Researcher: What stands out on this target, a DUF971 family protein from Collimonas, is an arginine on a strand that the binder meets with two glutamates. These are the starting sequences, the binder being an 88-residue minibinder.

Target: MKQVDTLSYLRNSNLLEIIRLDGSCLQITGRKLRLACRCGDCCSDRQQDLPPVDAEPAFKVEAVEAVGSYGIRLFFEDGHNRGIYPWSYLEQIGDMDIERRLPI

Starting binder: QIRIPGGAYKSVEDAKKFLSELIKEVLKVLKKNPKKPIFYFYEYLMILGYILADLKLDDEEEKAELKKFNEKQLKKAFPKEYKKYLKQ

Folding the sequences together gives this model.
Amino acid sequence: MKQVDTLSYLRNSNLLEIIRLDGSCLQITGRKLRLACRCGDCCSDRQQDLPPVDAEPAFKVEAVEAVGSYGIRLFFEDGHNRGIYPWSYLEQIGDMDIERRLPI
Amino acid sequence: QIRIPGGAYKSVEDAKKFLSELIKEVLKVLKKNPKKPIFYFYEYLMILGYILADLKLDDEEEKAELKKFNEKQLKKAFPKEYKKYLKQ
Repeated sequence: MKQVDTLSYLRNSNLLEIIRLDGSCLQITGRKLRLACRCGDCCSDRQQDLPPVDAEPAFKVEAVEAVGSYGIRLFFEDGHNRGIYPWSYLEQIGDMDIERRLPI
Repeated sequence: QIRIPGGAYKSVEDAKKFLSELIKEVLKVLKKNPKKPIFYFYEYLMILGYILADLKLDDEEEKAELKKFNEKQLKKAFPKEYKKYLKQ
């Protein structure tokens, strides 16, 4: 069972770091997290082929908030804060090669 | 650096609390900027799917309780989308 022990946001690296109870580690870039956001607004934009904002603040995480025991909410420097990321979705994002391709 | 306490308890009660907060937030967004509700309905379903996979409930009473709770929430928040979803 992959249970999260700690989650740290590494500001200088723009990396989300997840350490599991068994000591294993997952690191995900802020860019990958933004491109994988599944909130209703982002999903609507992707269906219309609207590109994400191309400015660096859109990809930089400024804050992380726990949402119950099931995941996190991410706050990006461009003000985007609608994304909720369940723990198992974070695992899936870690395995994705999303930075150079779209969902299709 | 934000640390999340280890050993977080996962239960039907925790899931209901989280889903209630989620649907309140989604309704606030729709009220402020009424767009296509279907994308927010799918947002809720996506998150629900991950929570259910994480809980791995095997008690039939708990499964029924959570199902009834979610049906009540969805009928109230997304009556048109929920009705259309059931017909598929």

Modeller: That arginine is target Arg82, and binder Glu25 and Glu43 both form salt bridges with it. Around it, the binder's first strand runs along target residues 6 to 8, helix 1 lies near Tyr70, and helix 2 covers Gly40 to Gln47 and reaches Tyr89. Structures and outcomes alike are computed, so experiments might tell a different story.

Researcher: Start with E25D. Glu25, on helix 1, bridges target Arg73 and Arg82. What does the shorter acid do?

Modeller: The modelled interaction gets weaker, so the parent sequence stays as it is. Asp25 keeps Arg73 but loses Arg82, probably because its side chain is shorter. Binder Tyr50 gains a hydrogen bond to Arg38, which doesn't make up the difference.

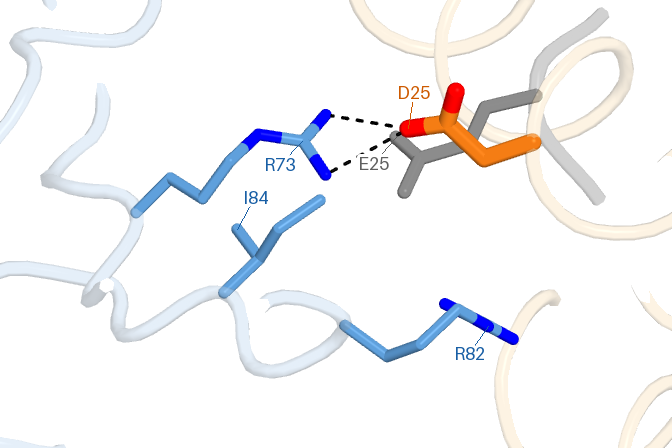
E25D on the binder, with the old side chain in gray, the new one in orange and target Arg73, Arg82 and Ile84 in blue. Here and below, any dashes link polar atoms that lie close in one sampled model; the text goes by what most predictions agree on, which may be fewer bonds.

Researcher: Next, three swaps on helix 2: F39G, I47H and I51L. Phe39 packs against target Gly40, Cys43, Ser44 and Gln47; Ile47 against Ile84; Ile51 against Tyr70.

Modeller: Together they are predicted to be severely damaging, and the parent sequence is kept. The model no longer settles on a docked arrangement, so there are no new contacts to read. Glycine has no side chain to replace the Phe39 ring, a likely contributor, but the three swaps can't be separated.

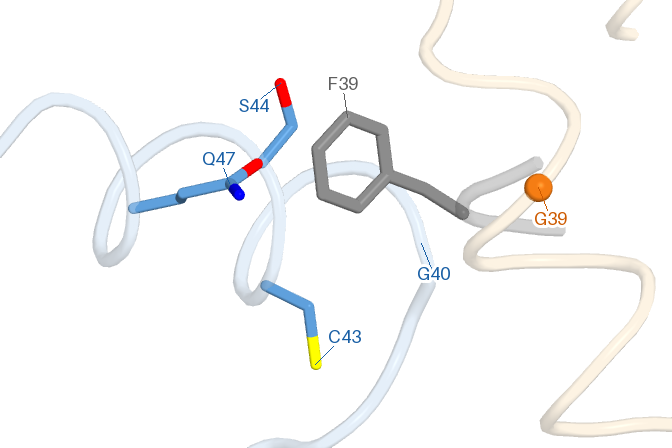
F39G laid onto the earlier design's pose, near target Gly40, Cys43, Ser44 and Gln47.

Researcher: Now F18W on helix 1 with I47F and Y50N on helix 2. Phe18 packs on target Val67 and Tyr70, and Ile47 on Ile84. Tyr50 lies against Pro86, Ser88, Tyr89 and Gln92, with a hydrogen bond to Gln92.

Modeller: This variant is a far poorer predicted binder, and it is dropped. Again no reliable placement emerges. Asn50 lacks the aromatic ring that covered Pro86 and Tyr89, which may matter, though any of the three could be at fault.

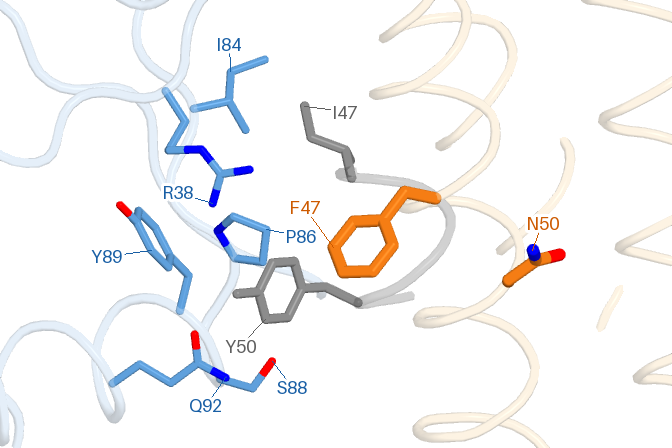
Y50N and I47F laid onto the earlier design's pose, with target Arg38, Ile84, Pro86, Ser88, Tyr89 and Gln92.

Researcher: What about F18W, F39Y and Y40K? Phe18 and Phe39 have the contacts already described. Tyr40, beside Phe39, packs on target Gly40 and Asp41 and hydrogen-bonds to Asp41.

Modeller: Computed binding goes down sharply, leaving the parent sequence in place. The docked pose is lost. Lysine could in principle pair with Asp41, so charge alone doesn't explain the result, and the group hides which swap is responsible.

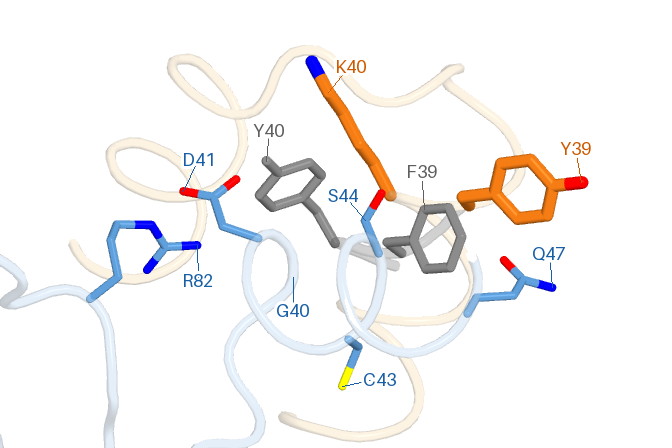
F39Y and Y40K laid onto the earlier design's pose, around target Gly40, Asp41, Cys43, Ser44, Gln47 and Arg82.

Researcher: A single swap, then: E43R. Glu43, on helix 2, packs on target Cys39, hydrogen-bonds to the backbone of Gly40 and bridges Arg82.

Modeller: It is predicted to be strongly deleterious, and Glu43 stays. The model can't place this variant with confidence. The likely reason is charge: an arginine here would face Arg82, positive against positive.

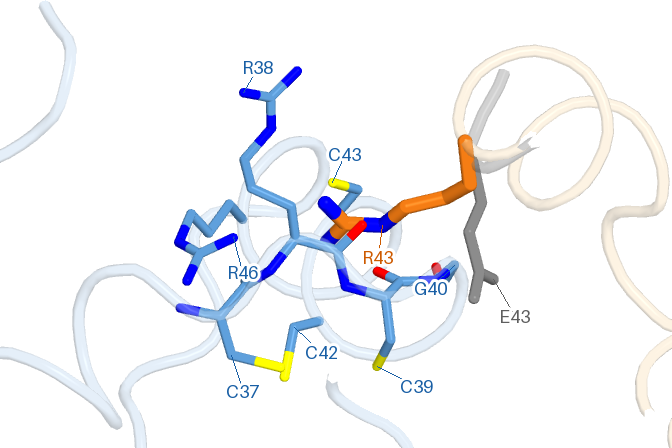
E43R laid onto the earlier design's pose, with target Cys37, Arg38, Cys39, Gly40, Cys42, Cys43 and Arg46.

Researcher: Consider A15S, F39D and L55R. Ala15 on helix 1 makes a backbone hydrogen bond to target Tyr70, Phe39 fills its patch near Cys43, and Leu55 on helix 2 only grazes Tyr70.

Modeller: The set is predicted to be damaging, so it isn't carried forward. Ser15 still hydrogen-bonds to Tyr70. Asp39 packs on Gly40, Cys43 and Ser44 and hydrogen-bonds to Ser44 and Gln47, while Arg55 finds no stable partner. Lys35 and Asp54 gain contacts with Ser44 and Ser88. Losing the greasy Phe39 ring may outweigh these polar gains, but the swaps came together.

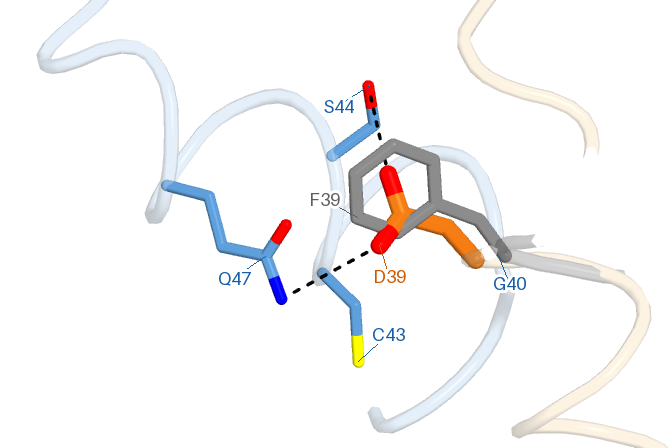
F39D beside target Gly40, Cys43, Ser44 and Gln47.

Researcher: Q1N, I2R and F39V come next. Gln1 packs on target Ser8, Ile2 on the first strand packs on Val64, and Phe39 is as before.

Modeller: This is a poorer predicted binder, and the parent sequence holds. Asn1 packs on Leu10 and hydrogen-bonds to the backbone of Arg11. Arg2 pairs with Tyr9 backbone to backbone, and its side chain reaches the backbone of Val64. The strand gains further pairing through Ile4 and Gly6, but Ile4 leaves Trp87 and Glu25 loses Arg82. Val39 touches only Gly40, and that smaller side chain is a plausible, unproven cause.

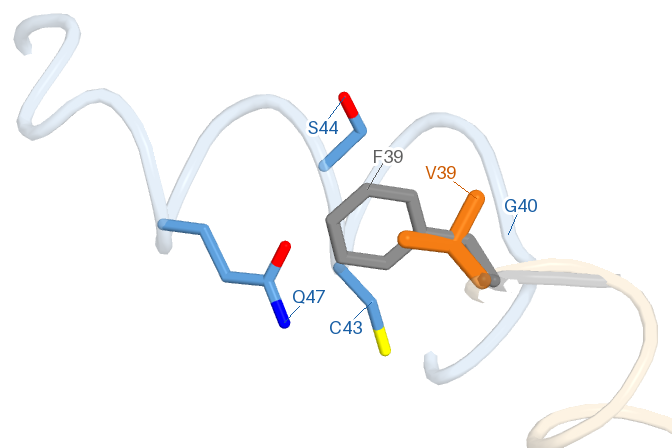
F39V beside target Gly40, Cys43, Ser44 and Gln47.

Researcher: Y40H on its own: how does histidine manage where Tyr40 packs on Gly40 and Asp41 and hydrogen-bonds to Asp41?

Modeller: The modelled interaction gets much weaker, and Tyr40 is retained. No dependable pose comes out. Histidine's smaller ring may cover this spot less well, but without a pose that remains a guess.

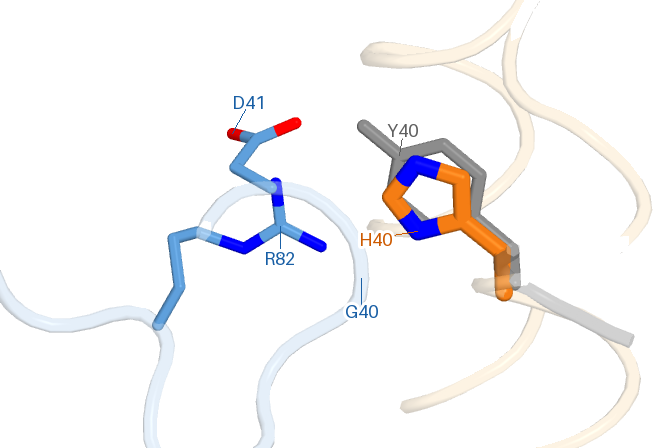
Y40H laid near target Gly40, Asp41 and Arg82.

Researcher: Then Q1N, I4Y and A15P. Gln1 packs on target Ser8, Ile4 on the strand packs on Leu7 and Trp87, and Ala15 offers its backbone to Tyr70.

Modeller: Computed binding goes down, so all three are set aside. Asn1 reaches Leu10 and the backbone of Arg11; Tyr4 packs on Leu7 and Val64, pairs with Leu7 through the backbone and hydrogen-bonds to the backbone of Val64. Strand pairing increases at Ile2 and Gly6 too. Pro15, however, hardly meets Tyr70, and Glu25 loses Arg82. Proline has no backbone hydrogen to give, which may account for part of the drop.

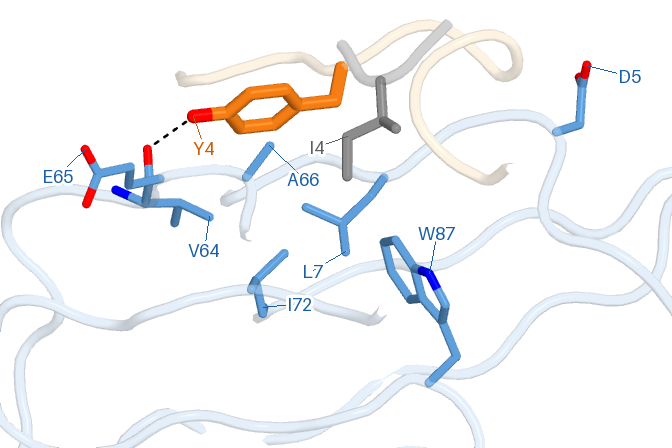
I4Y among target Asp5, Leu7, Val64, Glu65, Ala66, Ile72 and Trp87.

Researcher: F39L tests position 39 alone. Phe39 packs on Gly40, Cys43, Ser44 and Gln47; does leucine cover the same ground?

Modeller: It is predicted to be deleterious, and Phe39 remains. Leu39 packs only on Ser44. Ile2 gains Glu65, while Glu25 loses Arg82. Leucine is smaller and lacks the flat aromatic ring, which probably explains the narrower contact.

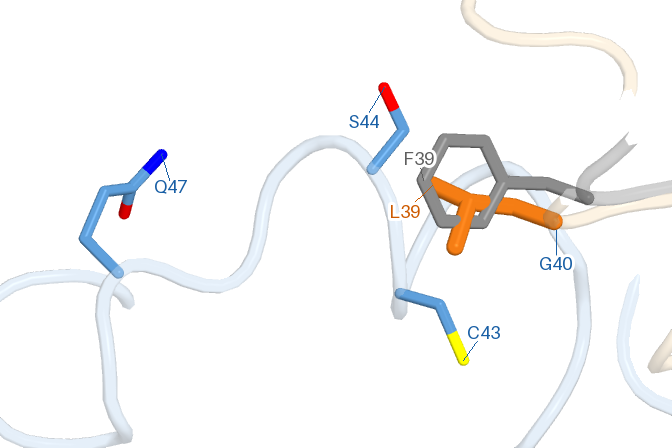
F39L beside target Gly40, Cys43, Ser44 and Gln47.

Researcher: In the loop after the first strand, A8Y. Ala8 has only slight contact with target Ser69.

Modeller: This swap is predicted to be advantageous, and Tyr8 joins the parent sequence. It packs on Ser69 and Trp87 and hydrogen-bonds to Trp87. A large aromatic side chain likely gains surface that alanine is too small to reach.

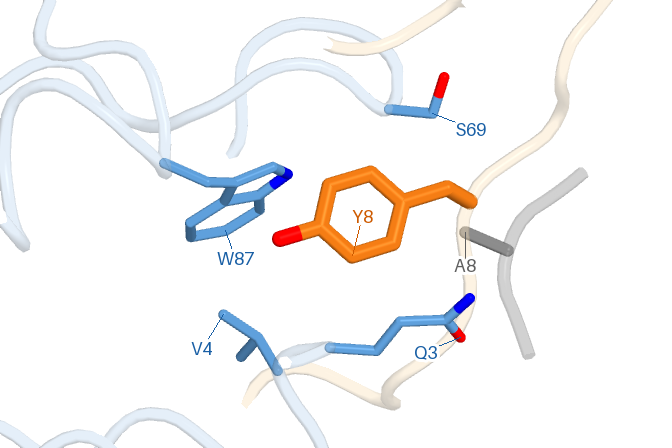
A8Y with target Gln3, Val4, Ser69 and Trp87.

Researcher: With Tyr8 in place, I51L. Ile51 on helix 2 packs on target Tyr70.

Modeller: It is predicted to be neutral, so Ile51 stays. Leu51 packs on Tyr70 as well, and Asp54 gains a hydrogen bond to Ser88. The two side chains are similar in size and equally greasy, which fits the result.

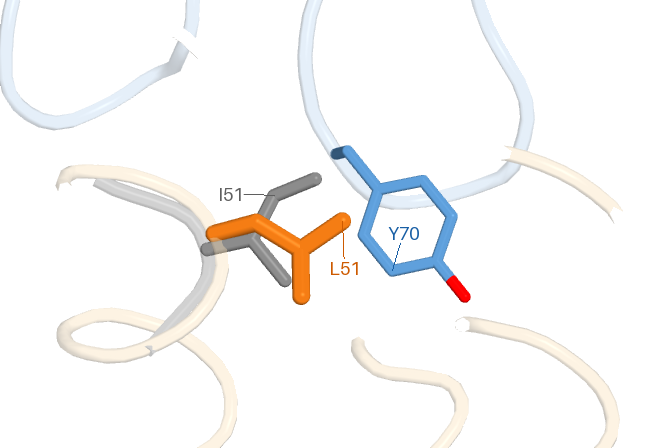
I51L against target Tyr70.

Researcher: Q1N, M46F and I47Y together? Gln1 now packs on Ser8 and Leu10, Met46 on helix 2 packs on Arg38, and Ile47 on Ile84.

Modeller: The trio is predicted to be tolerated, with no real change, and isn't adopted. Asn1 packs on Ser8 alone. Phe46 keeps Arg38 and adds Tyr89, as a larger aromatic side chain might. Tyr47 packs on Ile84 and hydrogen-bonds to its backbone. Gains and losses may cancel, but the group doesn't show how.

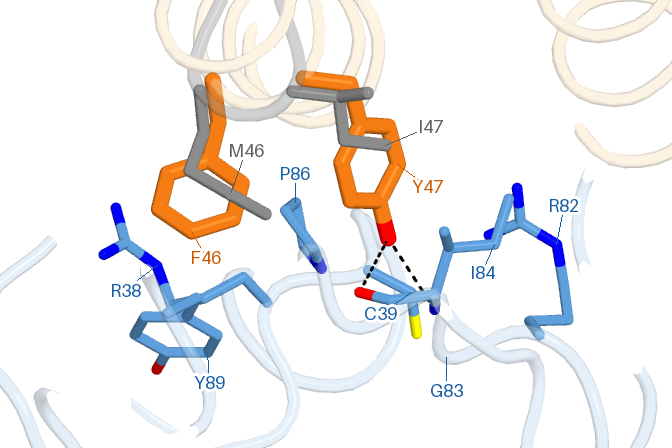
I47Y and M46F near target Arg38, Cys39, Arg82, Gly83, Ile84, Pro86 and Tyr89.

Researcher: And I47Y alone, with Met46 still beside it? Ile47 packs on Ile84.

Modeller: Alone it makes a poorer predicted binder, and Ile47 is kept. Yet Tyr47 packs on both Ile84 and Pro86 and hydrogen-bonds to the backbone of Ile84. The contacts look richer, so they don't explain the drop.

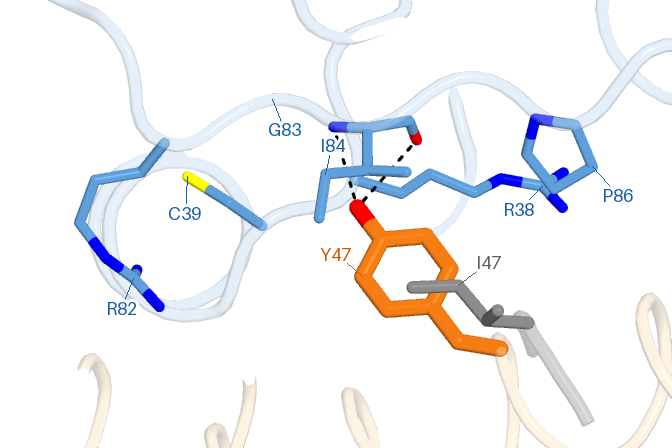
I47Y near target Arg38, Cys39, Arg82, Gly83, Ile84 and Pro86.

Researcher: Next, G6A, M46F and I51L. Gly6, in the loop, pairs with target Asp5 backbone to backbone; Met46 packs on Arg38 and Ile51 on Tyr70.

Modeller: Computed binding goes up, and all three enter the parent sequence. Ala6 makes only light contact with Gln3, and Leu51 stays on Tyr70. Phe46 packs on Arg38, Pro86 and Tyr89. That wider aromatic contact is a likely contributor, though the gain belongs to the group.

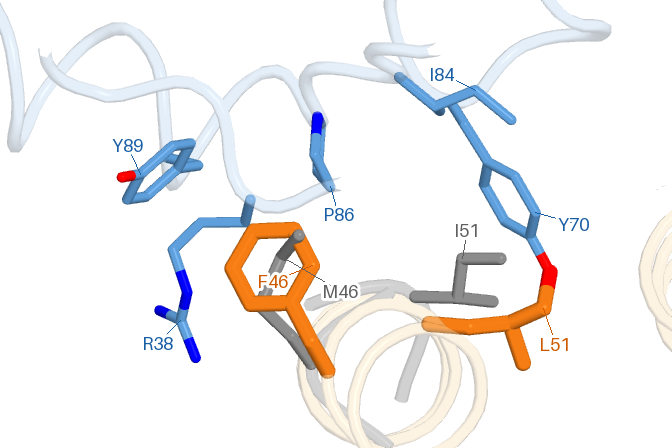
M46F and I51L near target Arg38, Tyr70, Ile84, Pro86 and Tyr89.

Researcher: From there, Y8H, E43L and F46W. Tyr8 now packs on Gln3, Glu43 holds Cys39, Gly40 and Arg82, and Phe46 packs on Arg38, Pro86 and Tyr89.

Modeller: The combination is predicted to be highly damaging, and none of it is kept. The binder has no trustworthy position on the target. Leucine can't form Glu43's salt bridge with Arg82, a probable factor, but the other two swaps may contribute.

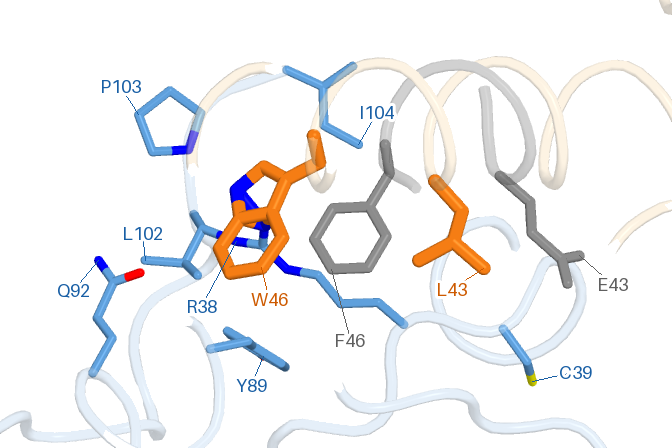
F46W and E43L near target Arg38, Cys39, Tyr89, Gln92, Leu102, Pro103 and Ile104.

Researcher: Try Q1N, R3T and I47Y. Gln1 packs on Ser8, Arg3 on the strand bridges Asp5, and Ile47 packs on Ile84 and Pro86.

Modeller: The modelled interaction gets stronger, and the three swaps are carried forward. Asn1 packs on Tyr9 and Leu10 and hydrogen-bonds to the backbone of Arg11. Thr3 trades the salt bridge for a hydrogen bond to Ser8. Tyr47 packs on Tyr70 and Ile84, with its backbone bonded to Tyr70. Ile2 and Ile4 pair with the backbones of Tyr9 and Leu7. The added strand pairing may help, but no single swap can claim the gain.

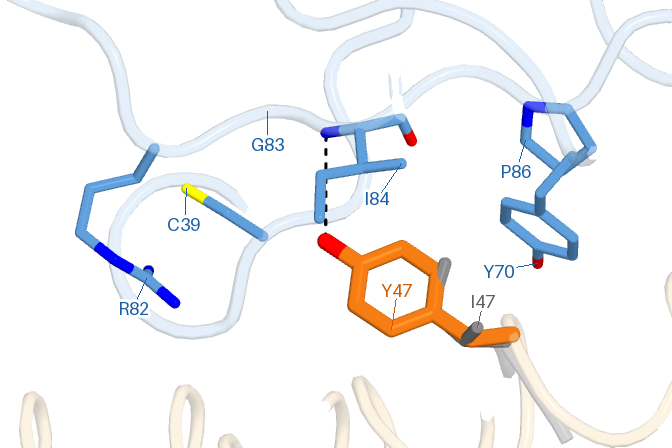
I47Y near target Cys39, Tyr70, Arg82, Gly83, Ile84 and Pro86.

Researcher: Which sequence is the overall best?

Modeller: This last one, a far better predicted binder than the start. It carries Q1N, R3T, G6A, A8Y, M46F, I47Y and I51L.

Final binder: NITIPAGYYKSVEDAKKFLSELIKEVLKVLKKNPKKPIFYFYEYLFYLGYLLADLKLDDEEEKAELKKFNEKQLKKAFPKEYKKYLKQ

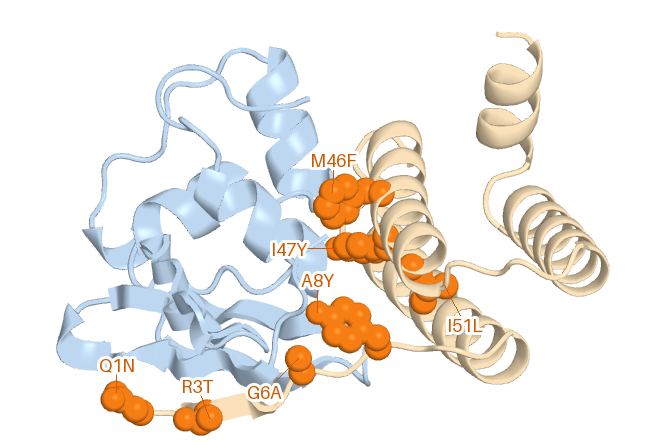
The whole final complex, target in pale blue and binder in pale orange, with the side chains that differ from the start as orange spheres.

Researcher: What, then, does this target want from a binder?

Modeller: The predictions favor an acid at binder position 43, facing Arg82 and Gly40; arginine there is strongly disfavored, and leucine fails within a group. Glutamate beats aspartate at 25, although the final model keeps only its Arg73 bridge, so losing Arg82 can't be the whole story. Position 39 wants phenylalanine over the Gly40 to Gln47 patch: leucine is worse alone, and every group with glycine, valine, aspartate or tyrosine there loses. Tyrosine suits position 40, beside Asp41.

Tyrosine at 8 is favored over alanine, near Trp87 and Ser69. Leucine and isoleucine serve about equally at 51, against Tyr70. Phenylalanine at 46 appears in the improved designs but is never tested alone, and tyrosine at 47 depends on its surroundings: worse alone, yet part of a later gain. Keep Phe18 and Tyr50 as well, with more doubt, since their replacements were only tried in groups.

Along the first strand, backbone pairing with target residues 5 to 9 looks useful but isn't sufficient, as two losing groups gained it too. Above all, avoid positive charge opposite Arg82 and small or polar side chains over the Cys43 patch.